The target is uS10c, a protein of the small subunit of the plastid ribosome, from red algae of the Rhodymeniophycidae. The site is a largely hydrophobic surface formed by a helix, neighboring strands and nearby loops.

The target sequence: MEQTIENKVRIRLKTYEPKLLTTSCNNIINTINRTEAKIIGPMSMPTKRKIYCVLRSPHVDKDSREHFEIRIYTKIIDVHKPSSTTVDALMKLSIPAGVDVEVKI

The starting design, a three-helix minibinder of 64 residues: DSPYARDMRTAAQISIIAAIAMVAGDPDAYRRARRMVREMISDPVIRRRALRTVREIKEKHDND

This is the structural model for those sequences.
């Protein structure tokens, strides 16, 4: 019977730019892979779409409305059995601008 | 890159470090995380939120 690993940290990354998200995930994964900690991921969450409608004229004219679409990309990285070496590696971690990071135990 | 954005990134880094250190069993993880927030984050709103985040991570860890 396989035992569940309970010593984990979940890192959630959100951004508007998919290439930035990929770069950020790879940076974190490469940093942690230098240590004995084990990584599960990156796992992609469904992309959220936000659609905004604006009127460019004082007239309300449904055929002349403009729409903006903003996509929010989310990836999750699980880190298992981290050590003091993992902490030391993360002291030098560089997170690019534009990436929102959430951390859960 | 604005000072606000820099402080937000620093807060995110500290949150990662704090969580990893606590799960790794470092007894000084909470004290070090709070010191890092006080020393590295200038904006008082971001600093307060970062301290709250670090405390919440500590409380979650202690309750496991």
């Amino acid at each position: 019977m396989e035992q569940t690993i309970e010593n984990k940290v979940r890192i959630r990354l959100k951004t508007y730019e998919p290439k930035l998200l990929t770069t950020s995930c790879n940076n974190i994964i490469n940093t942690i892979n230098r240590t004995e900690a084990k990584i599960i991921g990156p796992m992609s969450m469904p992309t959220k779409r936000k659609i905004y409608c604006v009127l460019r004229s004082p007239h309300v004219d449904k055929d002349s409305r403009e729409h903006f679409e903003i996509r929010i990309y989310t990836k999750i990285i699980d880190v298992h059995k981290p050590s003091s070496t993992t902490v030391d590696a993360l002291m030098k971690l560089s997170i690019p601008a534009g990436v929102d990071v959430e951390v859960k135990i | 890159d604005s000072p606000y954005a820099r402080d937000m990134r620093t807060a995110a880094q500290i949150s990662i470090i704090a969580a990893i250190a606590m799960v790794a069993g470092d007894p000084d993880a909470y004290r070090r995380a709070r010191r890092m927030v006080r020393e590295m984050i200038s904006d008082p709103v971001i600093r307060r939120r970062a301290l709250r985040t670090v405390r919440e991570i500590k409380e979650k860890h202690d309750n496991d």

The binder's first helix lies along the site, meeting the target's Val87, Leu90 and Met91 on the helical side and its Val9, Ile11, Val101 and Val103 on the strands. All structures and outcomes here are computed, with each edit judged by how a prediction model rates the interface. Every round edits the working design, meaning the best binder so far.

## Round 1: positions 1, 16 and 32

What happens if we change aspartate 1 to valine, isoleucine 16 to leucine and arginine 32 to serine? Predicted affinity decreases, so the starting design stays. Leu16 keeps the target's Ile11, Leu90 and Val103 but misses Val101. Ser32 no longer reaches the target's Met91, nor does the binder's Met36, and Val1 gives up a faint touch on target Ala97. Thinner packing may be responsible, but we cannot blame any one edit.

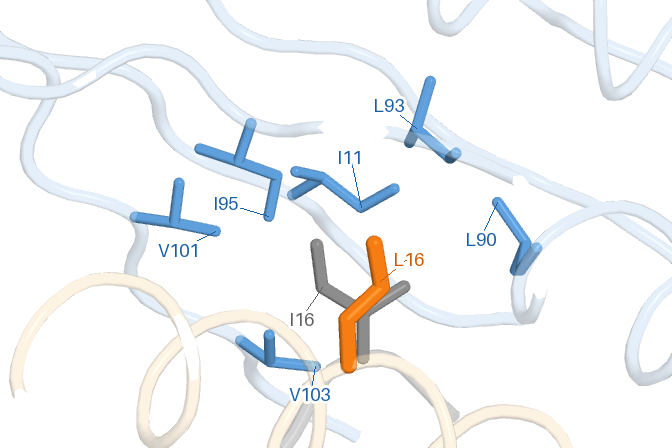
Isoleucine 16 to leucine near target Ile11, Leu90, Val101 and Val103, with the old side chain gray, the new one orange and target residues blue. Dashes in these pictures mark polar contacts in a single prediction; the text goes by what most predictions agree on, which may be fewer bonds.

## Round 2: position 16

How about isoleucine 16 to arginine? This is predicted to destabilize the complex severely, and we drop it. Ile16 sits among the target's Ile11, Leu90, Val101 and Val103, whereas the arginine variant cannot be placed reliably. Burying a long, charged side chain among hydrocarbons probably costs too much.

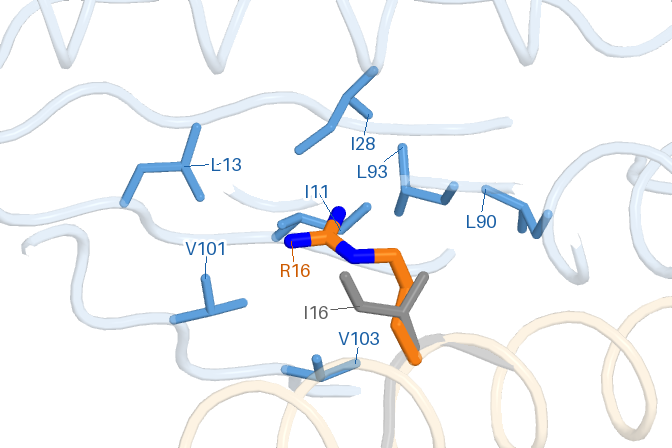
Isoleucine 16 to arginine, laid onto the earlier pose among target Ile11, Leu90, Val101 and Val103.

## Round 3: position 20

One helical turn along, what does isoleucine 20 to alanine do? It outperforms the start in silico and becomes the working design. Ile20 touches the target's Val9, Val79, Pro82, Thr86 and Leu90, while alanine keeps only Pro82. Elsewhere, the binder's His61 gains target Ile105, its Ala19 loses that residue, and its Met36 leaves target Met91. Perhaps isoleucine crowds this spot and alanine lets the helix settle, since more contact need not mean a better fit.

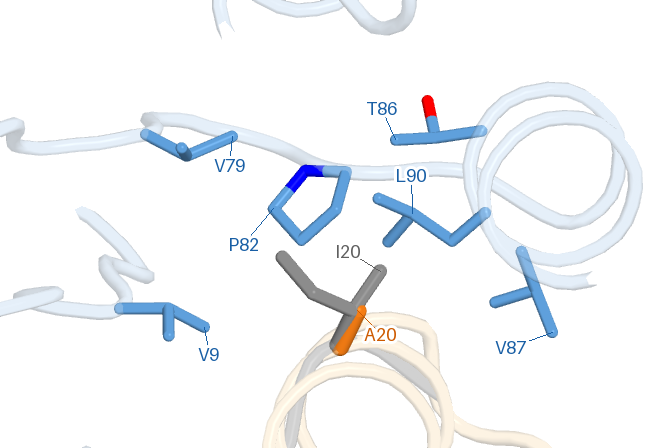
Isoleucine 20 to alanine, with target Val9, Val79, Pro82, Thr86 and Leu90.

## Round 4: positions 13, 20 and 21

What if we combine glutamine 13 to valine, alanine 20 to tryptophan and alanine 21 to valine? By the model, this variant is far less likely to bind, so none is kept. Beforehand, Gln13 hydrogen-bonds to the target's backbone, and the alanines rest on target Pro82 and Val87. Afterward, no trustworthy arrangement emerges. Bulky tryptophan is a natural suspect after round 3, though it is not tested alone.

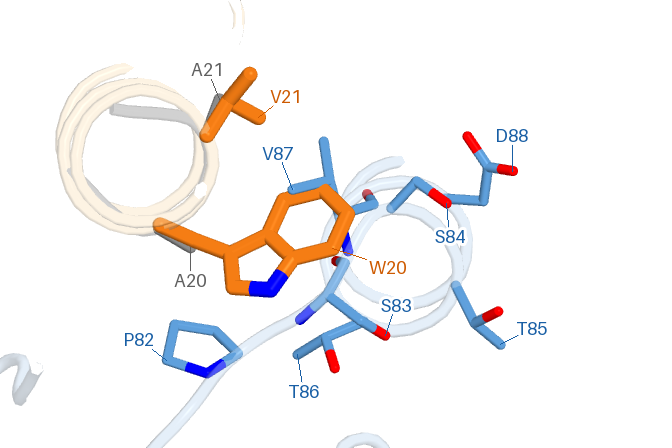
Alanine 20 to tryptophan and alanine 21 to valine, overlaid on the earlier pose beside target Pro82, Thr86 and Val87.

## Round 5: position 19

What would you expect from alanine 19 to leucine? Predicted affinity falls sharply, and alanine stays. Its methyl group lies against the target's Val9, and with leucine the binder's placement becomes uncertain. Leucine matches the greasy chemistry of this strand, so size is the likelier problem.

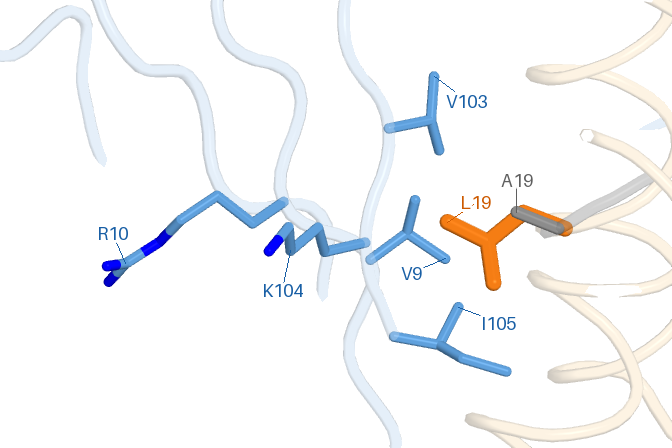
Alanine 19 to leucine, set on the earlier pose near target Val9, Val103 and Ile105.

## Round 6: position 24

Does alanine 24 to glutamine make a difference? It is predicted to be harmless but no help, and is not carried forward. Alanine touches the target's Ser83, and glutamine extends to Pro82 and Ser84 too. This end of the first helix seems to have spare room, with little reward for filling it.

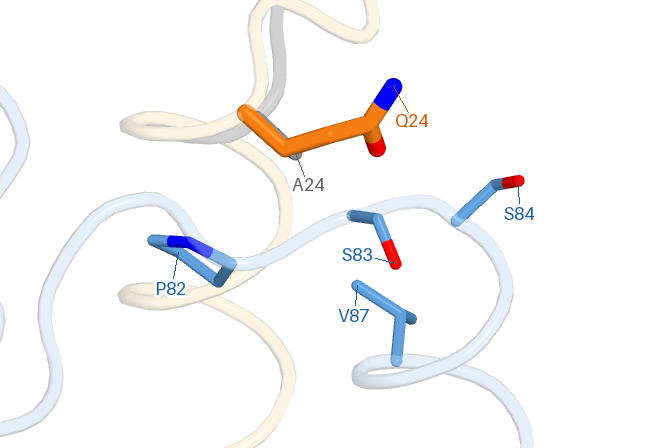
Alanine 24 to glutamine, beside target Pro82, Ser83 and Ser84.

## Round 7: positions 16, 19 and 23

How do isoleucine 16 to valine, alanine 19 to glutamate and valine 23 to alanine fare together? They are predicted to be very harmful and are discarded. The original residues cover the target's Ile11, Leu90, Val9 and Pro82, among others, while the variant has no dependable binding geometry. Trimming two hydrophobic side chains could hurt, as could placing a charge against target Val9, and this round cannot separate them.

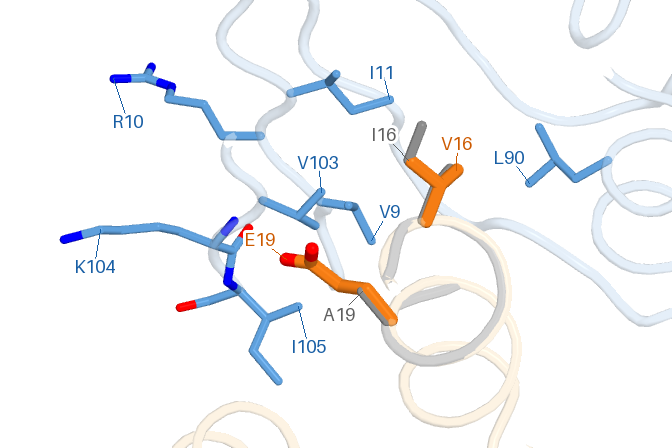
Isoleucine 16 to valine and alanine 19 to glutamate, on the earlier pose with target Val9, Ile11, Leu90 and Val103.

## Round 8: position 15

What comes of serine 15 to tyrosine? Predicted affinity is essentially unchanged, so serine remains. Both side chains meet the target's Val103, and the binder's Ala19 regains target Ile105. The ring finds no new partner, which suggests a position on the rim of the interface.

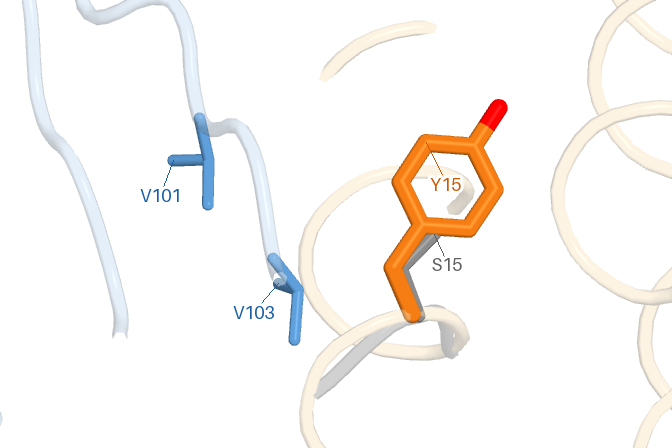
Serine 15 to tyrosine, near target Val101 and Val103.

## Round 9: position 64

At the binder's C-terminus, what does aspartate 64 to glutamine do? It is predicted to stabilize the complex and joins the working design. Aspartate has no consistent partner, and glutamine only grazes the target's Asn7 and Ile105. Removing a negative charge near the target's own terminal carboxylate might help, but such light contacts do not explain the gain.

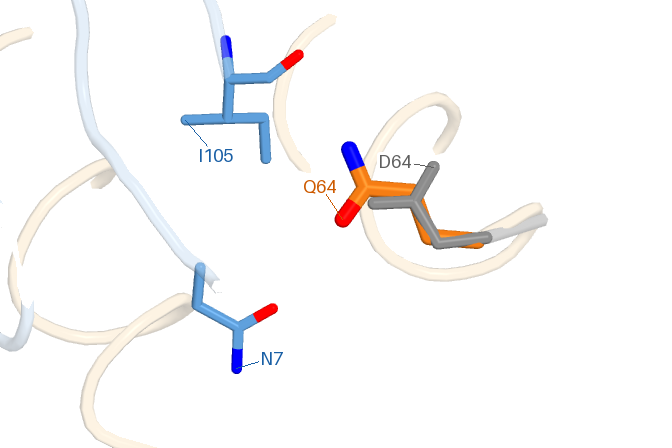
Aspartate 64 to glutamine, with target Asn7 and Ile105.

## Round 10: position 13

And glutamine 13 to leucine? The two perform about equally in silico, and we keep glutamine. Its amide hydrogen-bonds to the backbone of target Leu90, Met91 and Leu93. Leucine instead leans on target Leu93 and Ile95, while the binder's Arg9 gains a hydrogen bond to the backbone of that Ile95. The new interactions appear to offset the lost ones.

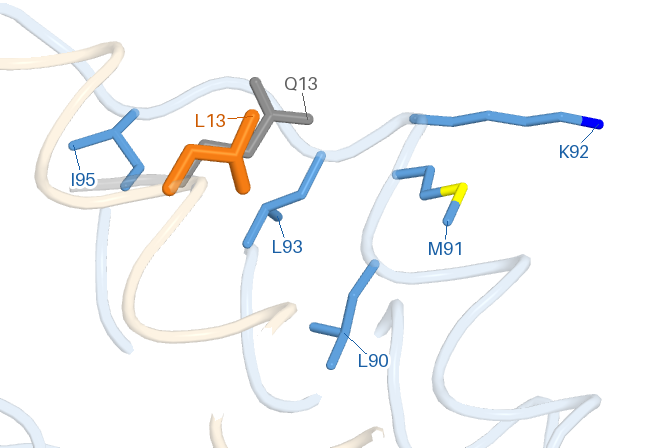
Glutamine 13 to leucine, beside target Leu90, Met91, Leu93 and Ile95.

## Round 11: position 19

With Gln64 now in the binder, how does alanine 19 to leucine fare? It again underperforms badly in silico and is rejected. Alanine's contact with target Val9 gives way to a complex the model cannot settle on. An edit at the tail apparently does nothing to relieve crowding here.

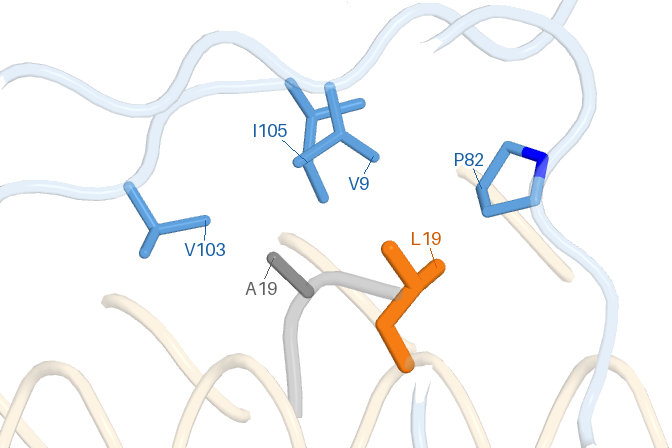
Alanine 19 to leucine, with target Val9, Pro82, Val103 and Ile105.

## Round 12: position 19

What about a polar option, alanine 19 to glutamine? This is predicted to destabilize the complex greatly, so alanine holds its place. Glutamine keeps the target's Val9 and adds Val103, and the binder's Gln13 picks up target Ile95. However, binder Arg9 loses target Pro96, and binder Val23 loses target Ile105. The longer side chain may shift the helix, consistent with every larger residue tried here.

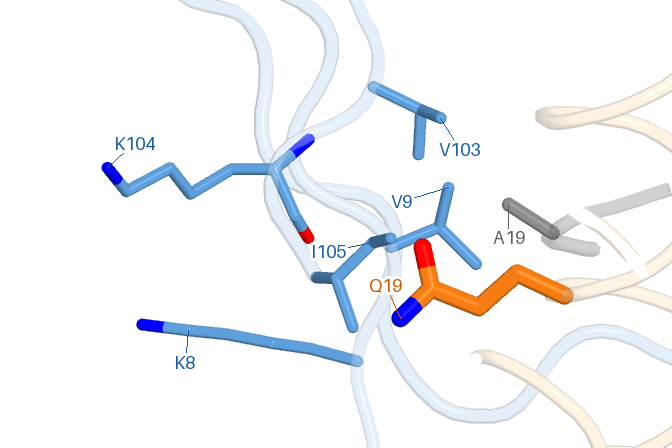
Alanine 19 to glutamine, near target Val9, Val103 and Ile105.

## Round 13: position 23

Where does valine 23 to leucine take us? Predicted affinity holds level, and valine stays. Leucine preserves the contacts with target Asn7, Val9, Pro82 and Ile105 and adds Lys8. This patch seems to accept a slightly larger hydrophobic residue without needing one.

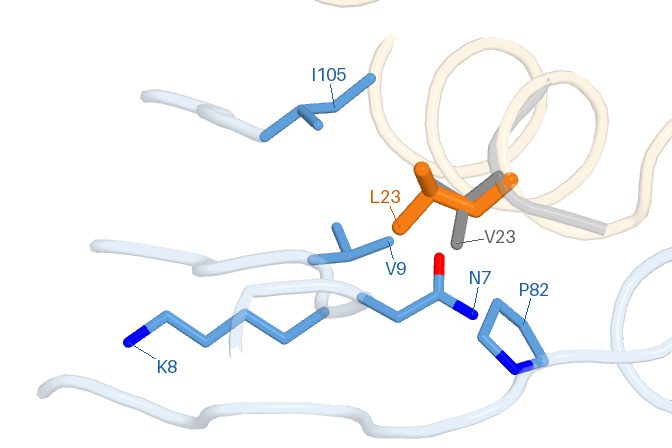
Valine 23 to leucine, among target Asn7, Lys8, Val9, Pro82 and Ile105.

## Round 14: position 32

On the second helix, what follows from arginine 32 to isoleucine? The edit is predicted to be neutral and is not adopted. Arginine's contact with target Met91 disappears, while the binder's Arg9 gains a hydrogen bond to the backbone of target Ile95 and its Gln64 reaches target Ile5. The arginine contact looks dispensable, or at least easily compensated.

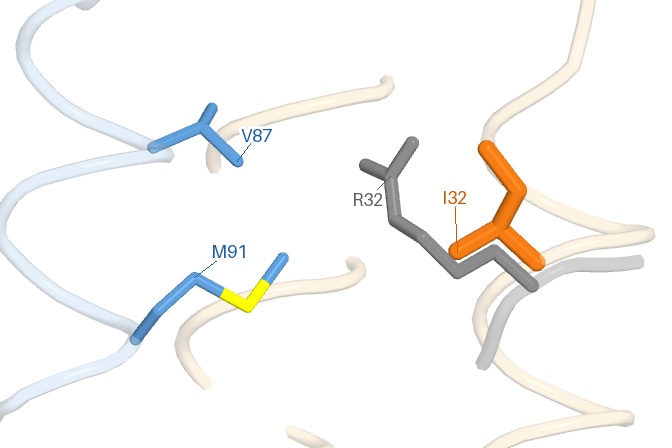
Arginine 32 to isoleucine, with target Val87 and Met91.

## Round 15: positions 21, 26 and 60

What is the joint effect of alanine 21 to methionine, aspartate 26 to glutamate and lysine 60 to methionine? Predicted affinity increases, and all three enter the working design. Met21 offers target Val87 a longer nonpolar side chain, and Glu26, in a loop, reaches target Ser84 where aspartate has no stable partner. On the third helix, Met60 gives up lysine's hydrogen bond to the backbone of target Ile105 but lies against both that residue and Lys104. The binder's Met36 also replaces its Arg32 against target Met91. Broader packing at the edges may explain the gain, though no single edit can claim it.

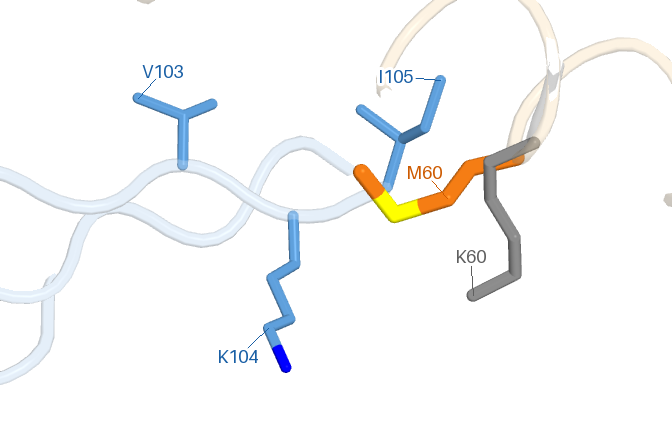
Lysine 60 to methionine, beside target Val103, Lys104 and Ile105.

## Round 16: position 60

What if we now change methionine 60 to glutamine? By the model, binding is about as likely as before, so methionine remains. Glutamine loses the target's Lys104, keeps Ile105 and hydrogen-bonds to its backbone. The previous gain therefore seems not to require methionine specifically at this position.

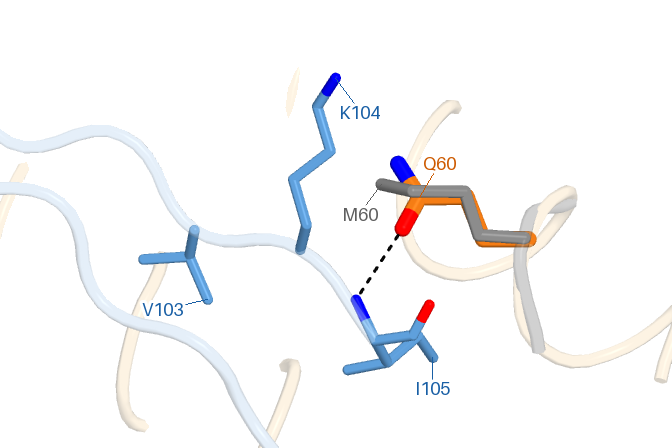
Methionine 60 to glutamine, near target Lys104 and Ile105.

## Round 17: positions 13, 15 and 38

How does the design respond to glutamine 13 to isoleucine, serine 15 to threonine and arginine 38 to tyrosine? The set is predicted to be harmless, with no gain to carry forward. Ile13 trades backbone hydrogen bonds for nonpolar contact with target Leu93 and Ile95, echoing round 10. Thr15 meets target Val103 more fully than serine does, and neither residue at binder position 38 steadily engages the target.

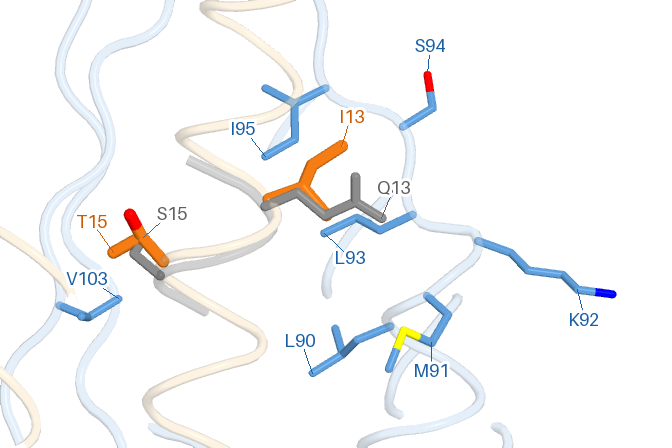
Glutamine 13 to isoleucine and serine 15 to threonine, with target Leu93, Ile95 and Val103.

## Round 18: position 23

What do you make of valine 23 to aspartate? Predicted affinity drops steeply, and we keep valine. It nestles among the target's Asn7, Lys8, Val9, Pro82 and Ile105, whereas the aspartate variant has no credible docked position. Since leucine is tolerated and aspartate is close to valine in size, the likely cost is stripping water from a charge.

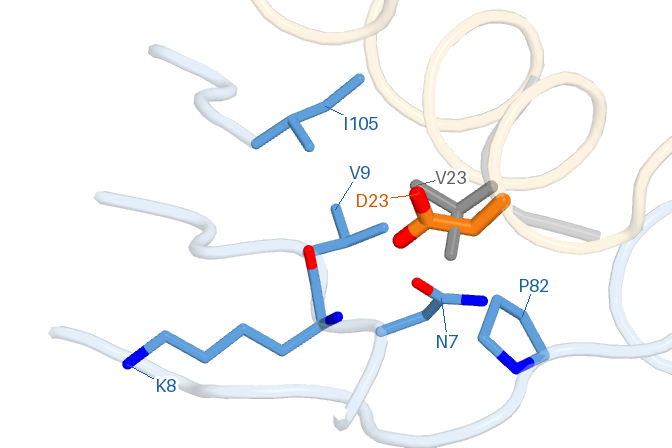
Valine 23 to aspartate, with target Asn7, Val9, Pro82 and Ile105.

## Round 19: position 26

What does a charge reversal, glutamate 26 to lysine, bring? The variant roughly ties with the working design in silico, so glutamate stays. Glutamate rests against the target's Ser84, while lysine hydrogen-bonds to that serine and touches target Val87. The sign of the charge seems to matter little in this loop.

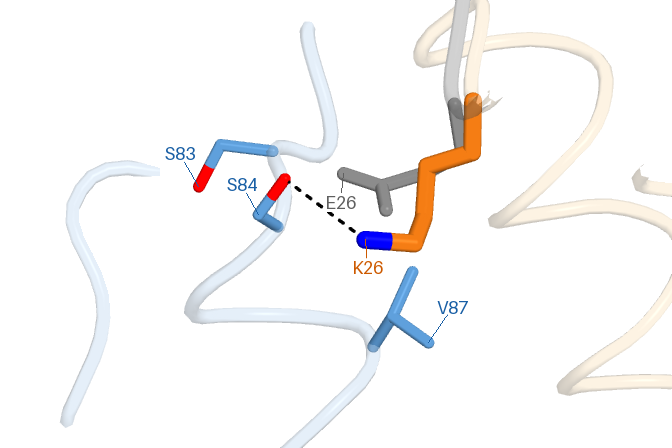
Glutamate 26 to lysine, beside target Ser83, Ser84 and Val87.

## What the target wants

The best design overall is the one from round 15: DSPYARDMRTAAQISIIAAAMMVAGEPDAYRRARRMVREMISDPVIRRRALRTVREIKEMHDNQ

It carries isoleucine 20 to alanine, alanine 21 to methionine, aspartate 26 to glutamate, lysine 60 to methionine and aspartate 64 to glutamine. It far outperforms the start in silico, and its interface is predicted with confidence.

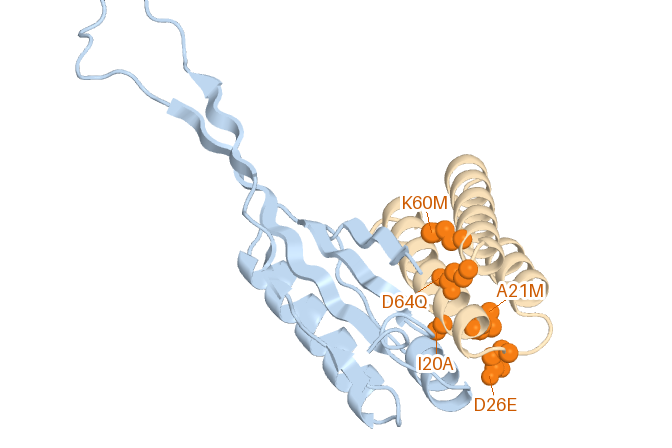
The whole final complex, with the target pale blue, the binder pale orange and side chains that differ from the start as orange spheres.

So what should a binder offer this target? The predictions favor a first helix with a closely fitted nonpolar face. That means isoleucine at binder position 16, against target Ile11, Leu90 and Val101, and valine or leucine at 23, against target Val9, Pro82 and Ile105. Between these anchors, they favor alanine at both 19 and 20. The binder's Arg9, Ala12, Ile17, Met36, Ile57 and His61 also line the interface, though their preferences are untested.

Around that core, the predictions favor a binder with glutamine over aspartate at 64, and with Met21, Glu26 and Met60 as a group. Position 13 can use either hydrogen bonds or aliphatic packing, and positions 15, 24, 26, 32 and 60 tolerate differing chemistry. What the predictions argue against is charge at 16 or 23 and extra bulk at 19 or 20, even when that bulk is hydrophobic.